# A minibinder for a bacterial guanylate cyclase domain

A phenylalanine in a loop is the only aromatic residue at this site on the target, a guanylate cyclase domain-containing protein from a Deltaproteobacteria bacterium. The structures here were computed, and each outcome reflects a predicted interface, with no affinity measured.

Target: MGSADRMDYTMMGDVVNLAARLEGVNKFYQTFTMIPQSTYELAKDDIDTRQLDVIRVVGKKEPISVYEVLERKNQTSSEKSGVVEKFLKALKLYEERNFADASKEFEKVLAIDPDDGPSLTYVKRCGVFLETPPEKDWDGVYTFTEKG

Starting binder: EILKKKMSVKKNGDGITIIIEIYNKKTGKSYKGLLFVSSEKEIKKALEFAELILNIQKEKVKKELKKQ

The predicted pose of the binder on its target:
């Protein structure tokens, strides 16, 4: 039990630290239920999700993919699935640093669903990046720079 | 029982965090999950997802034991 006890203690501490660093993600992306990649990997075949972002949190940690939880697998309505599909197309343009076209595509999502929180967030972010582009060596990971 | 399971609910400034922990006493493997919930209004649905994740892991362990 010595090795198992040390693993439990270490993993308990790491989980608490991660939870504190990610507690603001639902507010930031205006979502209701969010999971990080480690939770997504446990359940990805049994739930419907949308990728929200790849982020870096305070402390120079490895990037973390974060996901919105939608429904049990295949139970997402056709309307919501259509919104998510259009969102993901816009997200791909964002990932390619085509912020002007990404913003236009996020606006098309909002034309279908004006309350789509992630699209509202990304329109604002694309606007910021058009005014103040990321550094040339930016790796595409959104860095949360403040208080965890 | 070989699996030790725990679910914790913690209130945060931005909502609620659900922590899922599964420890397999025989293999020493741990599985951890986090779900972040925007408010108490969403907690019931989020707990259903947390329970689904626990059941998925339970079934994976049962399947691996049958292969022995």
């Amino acid at each position: 039990m010595g090795s198992a006890d040390r693993m439990d203690y270490t993993m308990m501490g790491d989980v608490v630290n991660l939870a504190a660093r990610l507690e603001g993600v639902n507010k930031f992306y205006q979502t209701f239920t969010m999971i990080p990649q480690s939770t997504y990997e446990l359940a990805k075949d049994d739930i419907d999700t949308r990728q929200l972002d790849v982020i870096r949190v305070v402390g120079k940690k490895e990037p973390i993919s974060v996901y919105e939880v939608l429904e049990r697998k295949n139970q997402t309505s056709s309307e919501k699935s259509g919104v998510v599909e259009k969102f993901l197309k816009a997200l791909k343009l964002y990932e390619e640093r085509n912020f002007a076209d990404a913003s236009k595509e996020f606006e098309k999502v909002l034309a279908i669903d004006p309350d789509d929180g992630p699209s509202l967030t990304y329109v604002k972010r694309c606007g910021v990046f058009l005014e103040t582009p990321p550094e040339k060596d930016w790796d595409g990971v959104y860095t949360f720079t403040e208080k965890g | 029982e070989i699996l030790k399971k725990k679910m914790s609910v913690k209130k945060n400034g931005d909502g609620i965090t659900i922590i899922i922990e599964i420890y397999n006493k025989k293999t020493g493997k741990s599985y951890k999950g986090l779900l972040f919930v925007s408010s108490e209004k969403e907690i019931k649905k989020a707990l259903e997802f947390a329970e689904l994740i626990l059941n998925i892991q339970k079934e994976k362990v049962k399947k691996e034991l049958k292969k022995q």

The 68-residue binder met the target mainly through its third strand and its helix. All substitutions were in the binder, and each mutant was built from and compared with the current lead, initially the starting design.

## The polar rim and neighbouring contacts

N12S and G15E replaced an asparagine resting against target E23 and a glycine with no steady contact. Predicted binding was essentially unchanged, so the lead stood. E15 hydrogen-bonded to target G24 and N26 while S12 only grazed E23, perhaps an even trade.

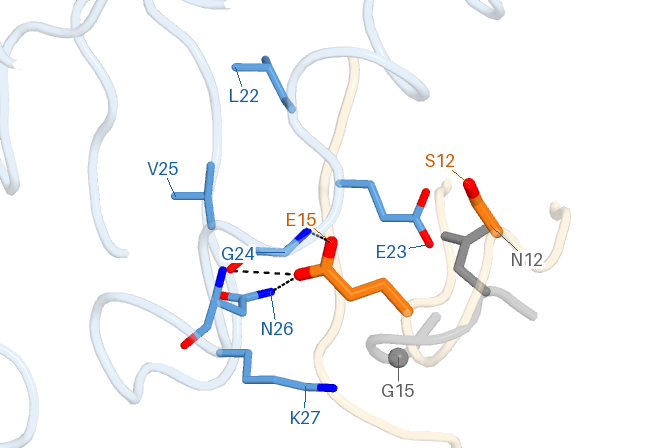
G15E and N12S near target E23, G24 and N26, with old side chains gray, new ones orange and target residues blue. Dashes in these pictures mark polar contacts in a single prediction; the text counts only contacts that most of the models share.

N12S, again beside target E23, was next paired with K58Y, at a position without steady contact. This was predicted to boost binding and became the current lead. S12 now hydrogen-bonded to E23, while Y58 stayed clear of the target. Because the serine had brought no gain before, it cannot take sole credit.

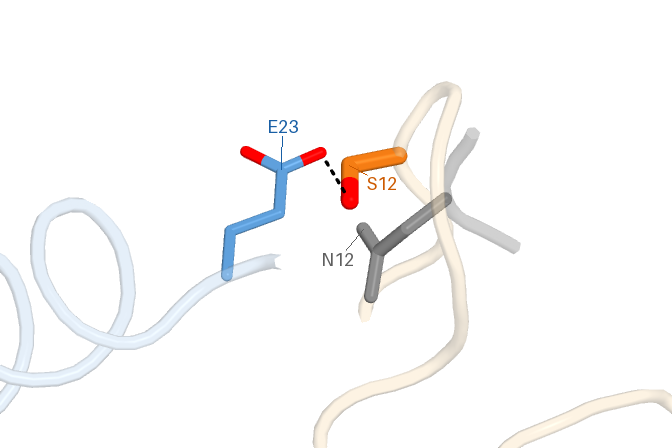
N12S beside target E23.

D14F, G15R and F36Y changed an aspartate grazing target K27, the free glycine, and a phenylalanine lying against target A19, L22, M34 and P36. The mutant was far less likely to bind, by the model. R15 formed a salt bridge with E23 and Y36 kept the ring's contacts, but the binder shifted and lost the S12 hydrogen bond. No single cause stood out.

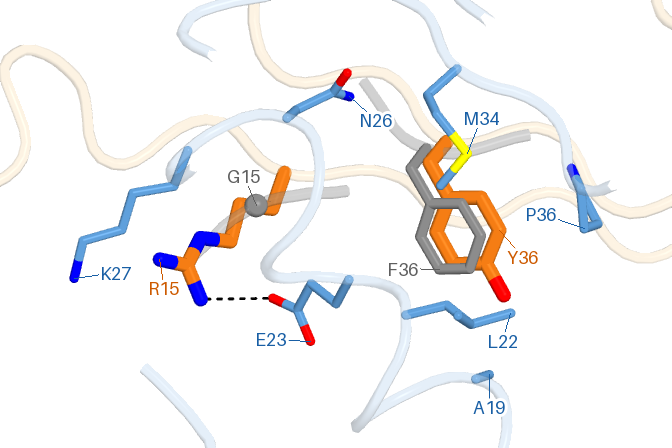
F36Y and G15R near target A19, L22, E23 and M34.

G13K and L52W replaced a glycine skimming target E23 and a leucine against target R72. They were expected to hurt. W52 also reached target D46, but the binder moved, breaking its K45 salt bridge to target E71. The large ring may have fitted this edge poorly.

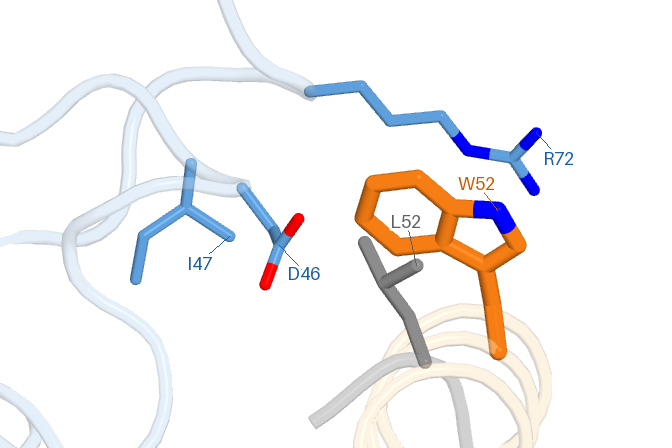
L52W with target D46, I47 and R72.

V9N, S12H and E21F altered two residues without steady contact and the serine bonded to target E23. The predicted effect was neutral, and none was kept. H12 lost the hydrogen bond, while F21 found target M11, possibly compensating.

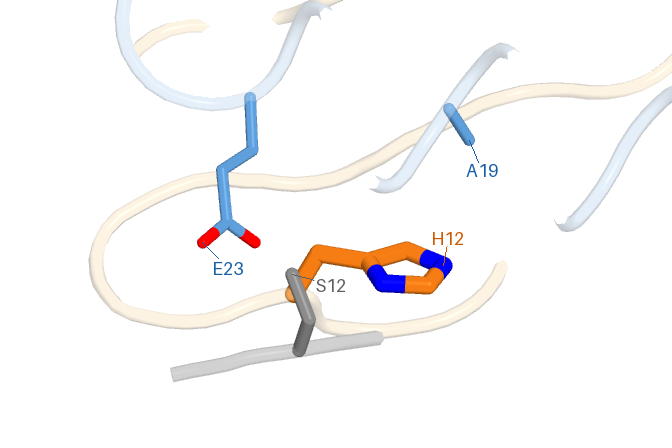
S12H near target A19 and E23.

## The third strand and the helix beside it

L34I, F36E and K60F changed a leucine among target V15, L18, A19 and P36, the phenylalanine over target L22 and M34, and a lysine bonded to the backbone of target L42. The mutant was about as likely to bind, by the model, and was not adopted. Despite a shift, I34 preserved the leucine's contacts and E36 kept the backbone pairing with M34, while F60 hardly touched the target. That pairing may have mattered more than the ring.

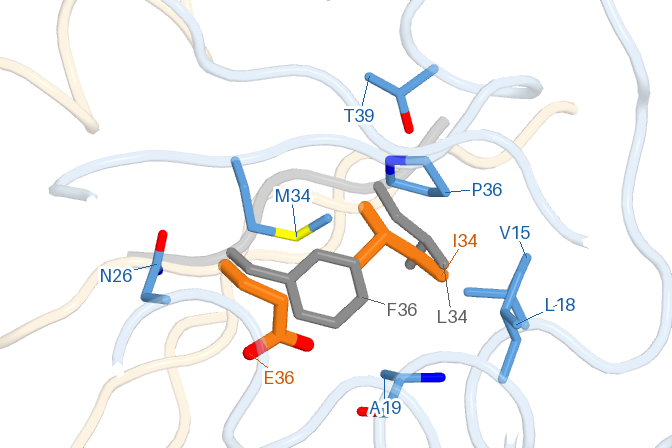
F36E and L34I with target V15, L18, M34 and P36.

G33E and S38R replaced a glycine barely reaching target T39 and L42 and a serine paired by its backbone with target F32. Together they were predicted to improve binding greatly, giving a new lead. E33 hydrogen-bonded to target S38 and T39, whose hydroxyls suit a carboxylate. R38 kept the pairing, lay along target T31 and bonded to the backbone of target Q30. Both longer side chains probably helped by reaching unused polar partners.

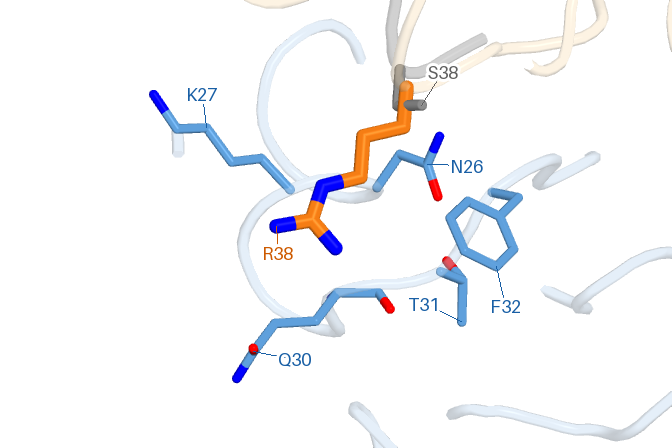
S38R along target Q30, T31 and F32.

K32M, A46S and L52M changed residues that touched target V15, T33 (faintly) and R72, respectively. The combination was predicted to destabilize the complex. M32 added target M7, S46 bonded to T33, and M52 added target I47. Binder I56 lost target L42 and A43, but the contacts offered no clear explanation.

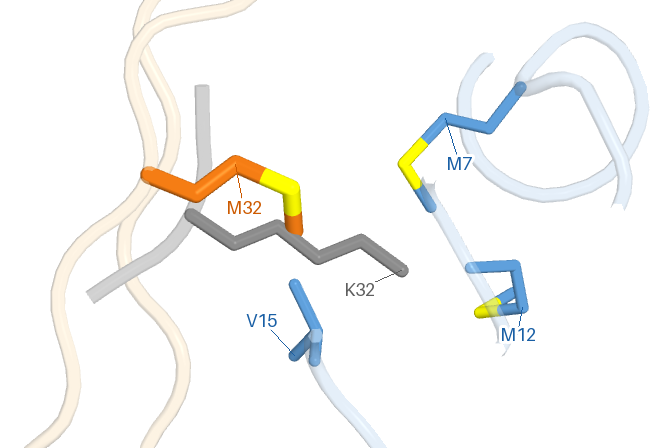
K32M near target M7, M12 and V15.

L34Q and Q57L altered the leucine in the target's V15, L18, A19 and P36 patch and a glutamine against target L42. They were predicted to diminish binding. L57 still met L42, but the Q34 side chain retained only A19. A polar amide probably suited this greasy patch less than leucine or isoleucine.

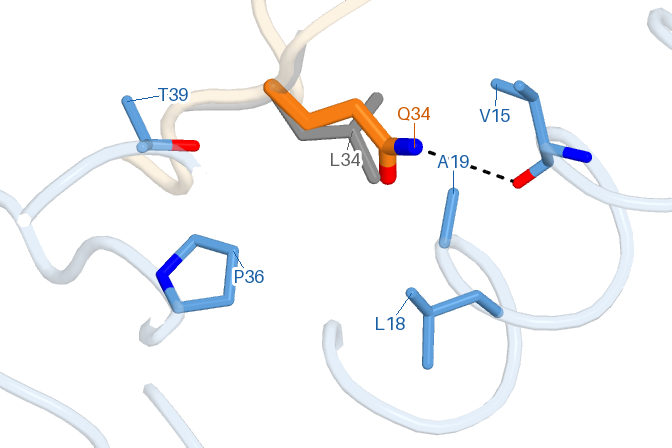
L34Q with target V15, L18, A19 and P36.

L35N and I53L replaced a leucine against target I35 and an isoleucine against target T39, L42 and A43. This mutant was predicted to impair binding severely. The model could not place it reliably, so its contacts were unknown. Losing a hydrophobic partner for I35, reshaping the helix face, or both could have been responsible.

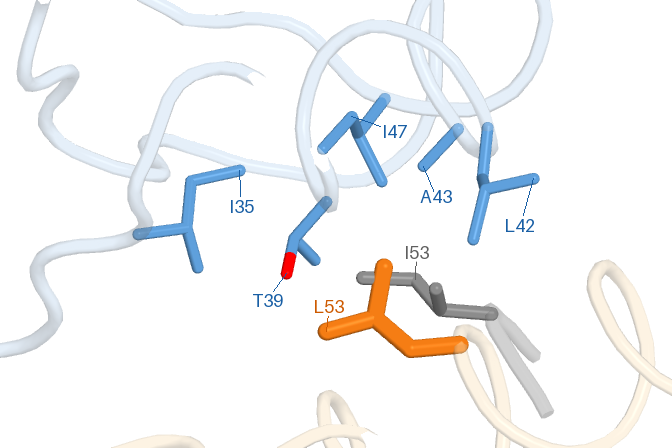
I53L near target T39, L42 and A43.

S30F, V37H and R38L changed a serine without steady contact, a valine skimming target N26, F32 and T33, and the arginine along target Q30 to F32. They were expected to hurt badly. F30 reached target M11 and H37 paired with target M34 as the binder shifted, but L38 lost the arginine's loop contacts. Disturbed strand pairing was a plausible cause.

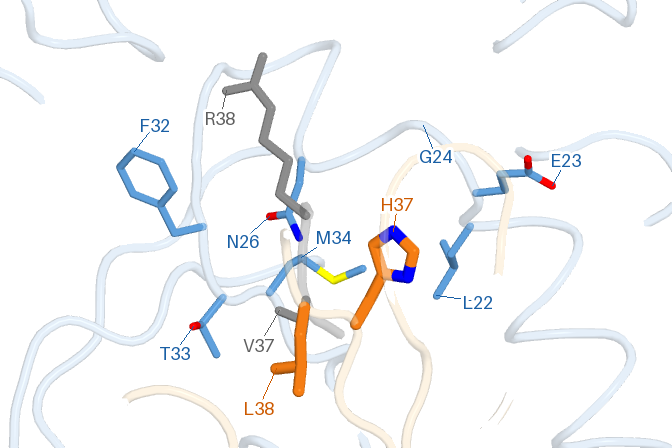
V37H and R38L near target N26, F32 and M34, with the old binder overlaid on the new pose.

L34D and R38K replaced the leucine on the target's V15 patch and that same loop-binding arginine. The model made binding much less likely. In a shifted pose, D34 sat near the like charge of target E23, having left V15, L18 and P36. K38 bonded to the backbones of target Q30 and D115 but lost F32. Charge beside a nonpolar patch probably contributed.

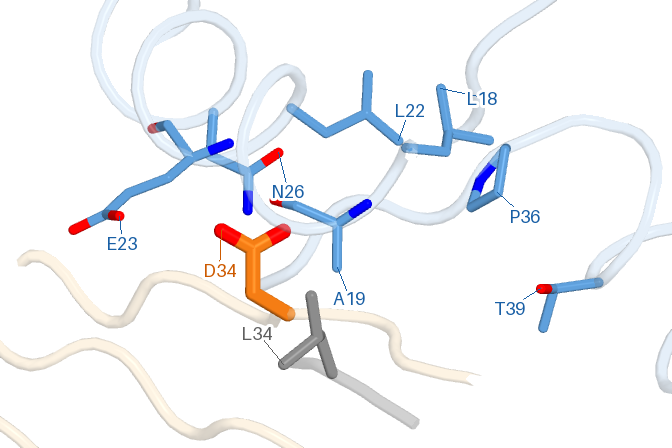
L34D near target L18, A19, E23 and P36.

E33L and E42G removed two glutamates, one bonded to target S38 and T39, the other against target F32. A large drop in binding was predicted. The binder shifted, L33 touched T39 and target L42 without hydrogen bonds, and G42 lost F32. Leucine cannot satisfy hydroxyls, and glycine may also have loosened the helix.

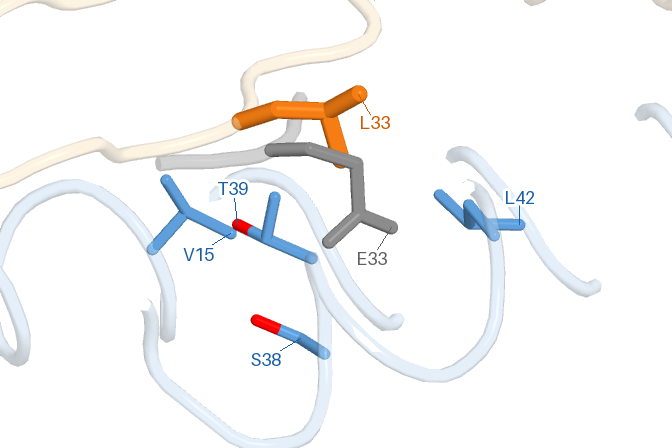
E33L with target S38, T39 and L42.

## The helix face and the strand's flank

S30P and I53L changed the free serine and the isoleucine against target T39, L42 and A43. They were predicted to impair binding. The binder docked differently, with P30 against target M12 and L53 only brushing target D46. Proline may have distorted the strand, though I53L had now appeared in two setbacks.

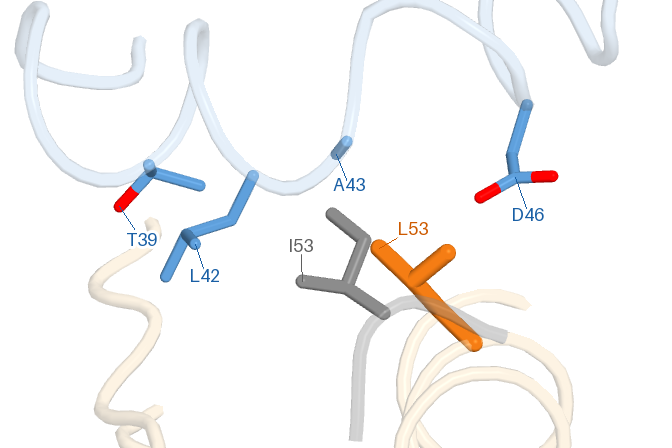
I53L near target T39, L42, A43 and D46.

K29R, K32Y and I56L replaced a lysine without steady contact, a lysine against target V15, and an isoleucine against target L42, A43 and D46. They were predicted to stabilize the complex and were carried forward. Y32 spread across target M11, M12 and V15, while R29 stayed free and L56 kept the same partners. A ring covering the methionines was the likeliest benefit, although it was not tested alone.

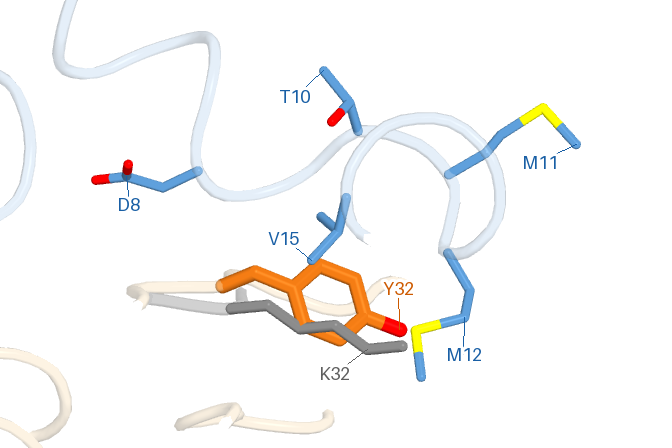
K32Y with target M11, M12 and V15.

S39E, E42Y and L52I altered a free serine, the glutamate against target F32, and the leucine touching target D46, I47 and R72. The mutant was less likely to bind, by the model. E39 found no partner, Y42 still met F32, and I52 lost D46. Leucine's shape may have fitted best, since tryptophan and methionine there had also accompanied declines.

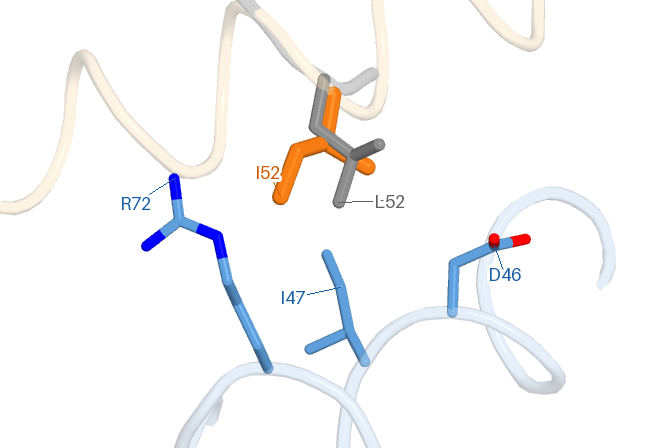
L52I with target D46, I47 and R72.

E33Y, F49Q and E64A changed the glutamate bonded to target S38 and T39, a phenylalanine against target I47, V69, E71 and R72, and a free glutamate. They were predicted to diminish binding sharply. The binder shifted, Y33 lost the hydrogen bonds, and Q49 moved to target F32 and T33. Giving up both a polar anchor and hydrophobic packing probably explained the loss.

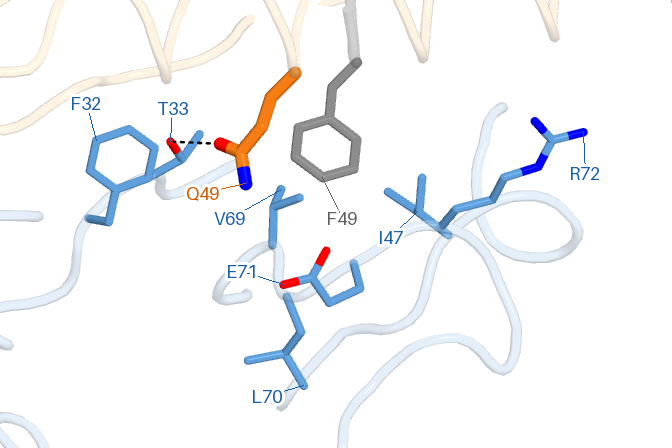
F49Q near target F32, T33, I47 and V69.

E42Y and I53V replaced the glutamate against target F32 and the isoleucine, by then touching target T39 and I47. The pair was expected to hurt. Y42 gained no new partner, and the shorter V53 lost I47. Binder R38 also rearranged, as in the earlier E42Y mutant, so either substitution could have contributed.

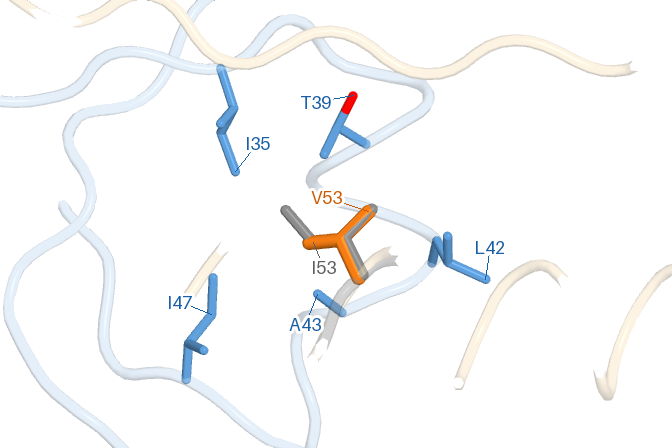
I53V with target T39 and I47.

## The whole interface

The best design carried N12S, K29R, K32Y, G33E, S38R, I56L and K58Y. It was predicted to bind far better than the start, with a confidently modelled interface.

Final binder: EILKKKMSVKKSGDGITIIIEIYNKKTGRSYYELLFVRSEKEIKKALEFAELILNLQYEKVKKELKKQ

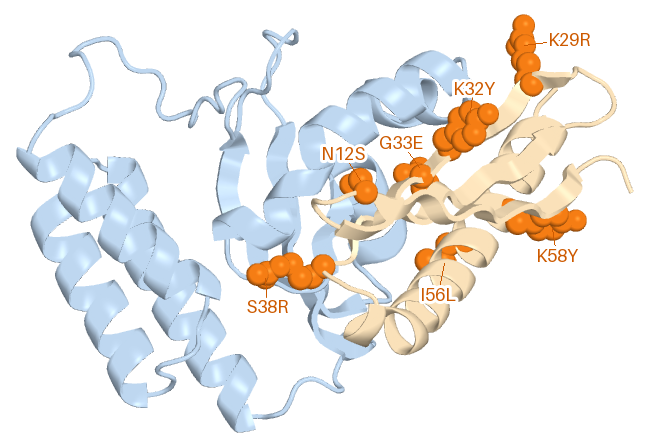
The final complex, with the target pale blue, the binder pale orange and side chains differing from the start as orange spheres.

The predictions favored a binder strand paired with the target's backbone, through position 36 at target M34 and position 38 at target F32. Along it, they favored an aromatic at 32 over the target's methionines, glutamate at 33 for target S38 and T39, leucine or isoleucine at 34, leucine at 35, and arginine at 38. Position 36 tolerated glutamate in one mutant.

On the binder's helix, the favored set was E42, F49, L52, I53 and L56, covering the target from F32 across L42 and I47 to R72. Substitutions always came in groups, so individual preferences remain inferences. The predictions argued against polar side chains at 34, 35 or 49, losing the carboxylate at 33, and even conservative swaps at 52 or 53.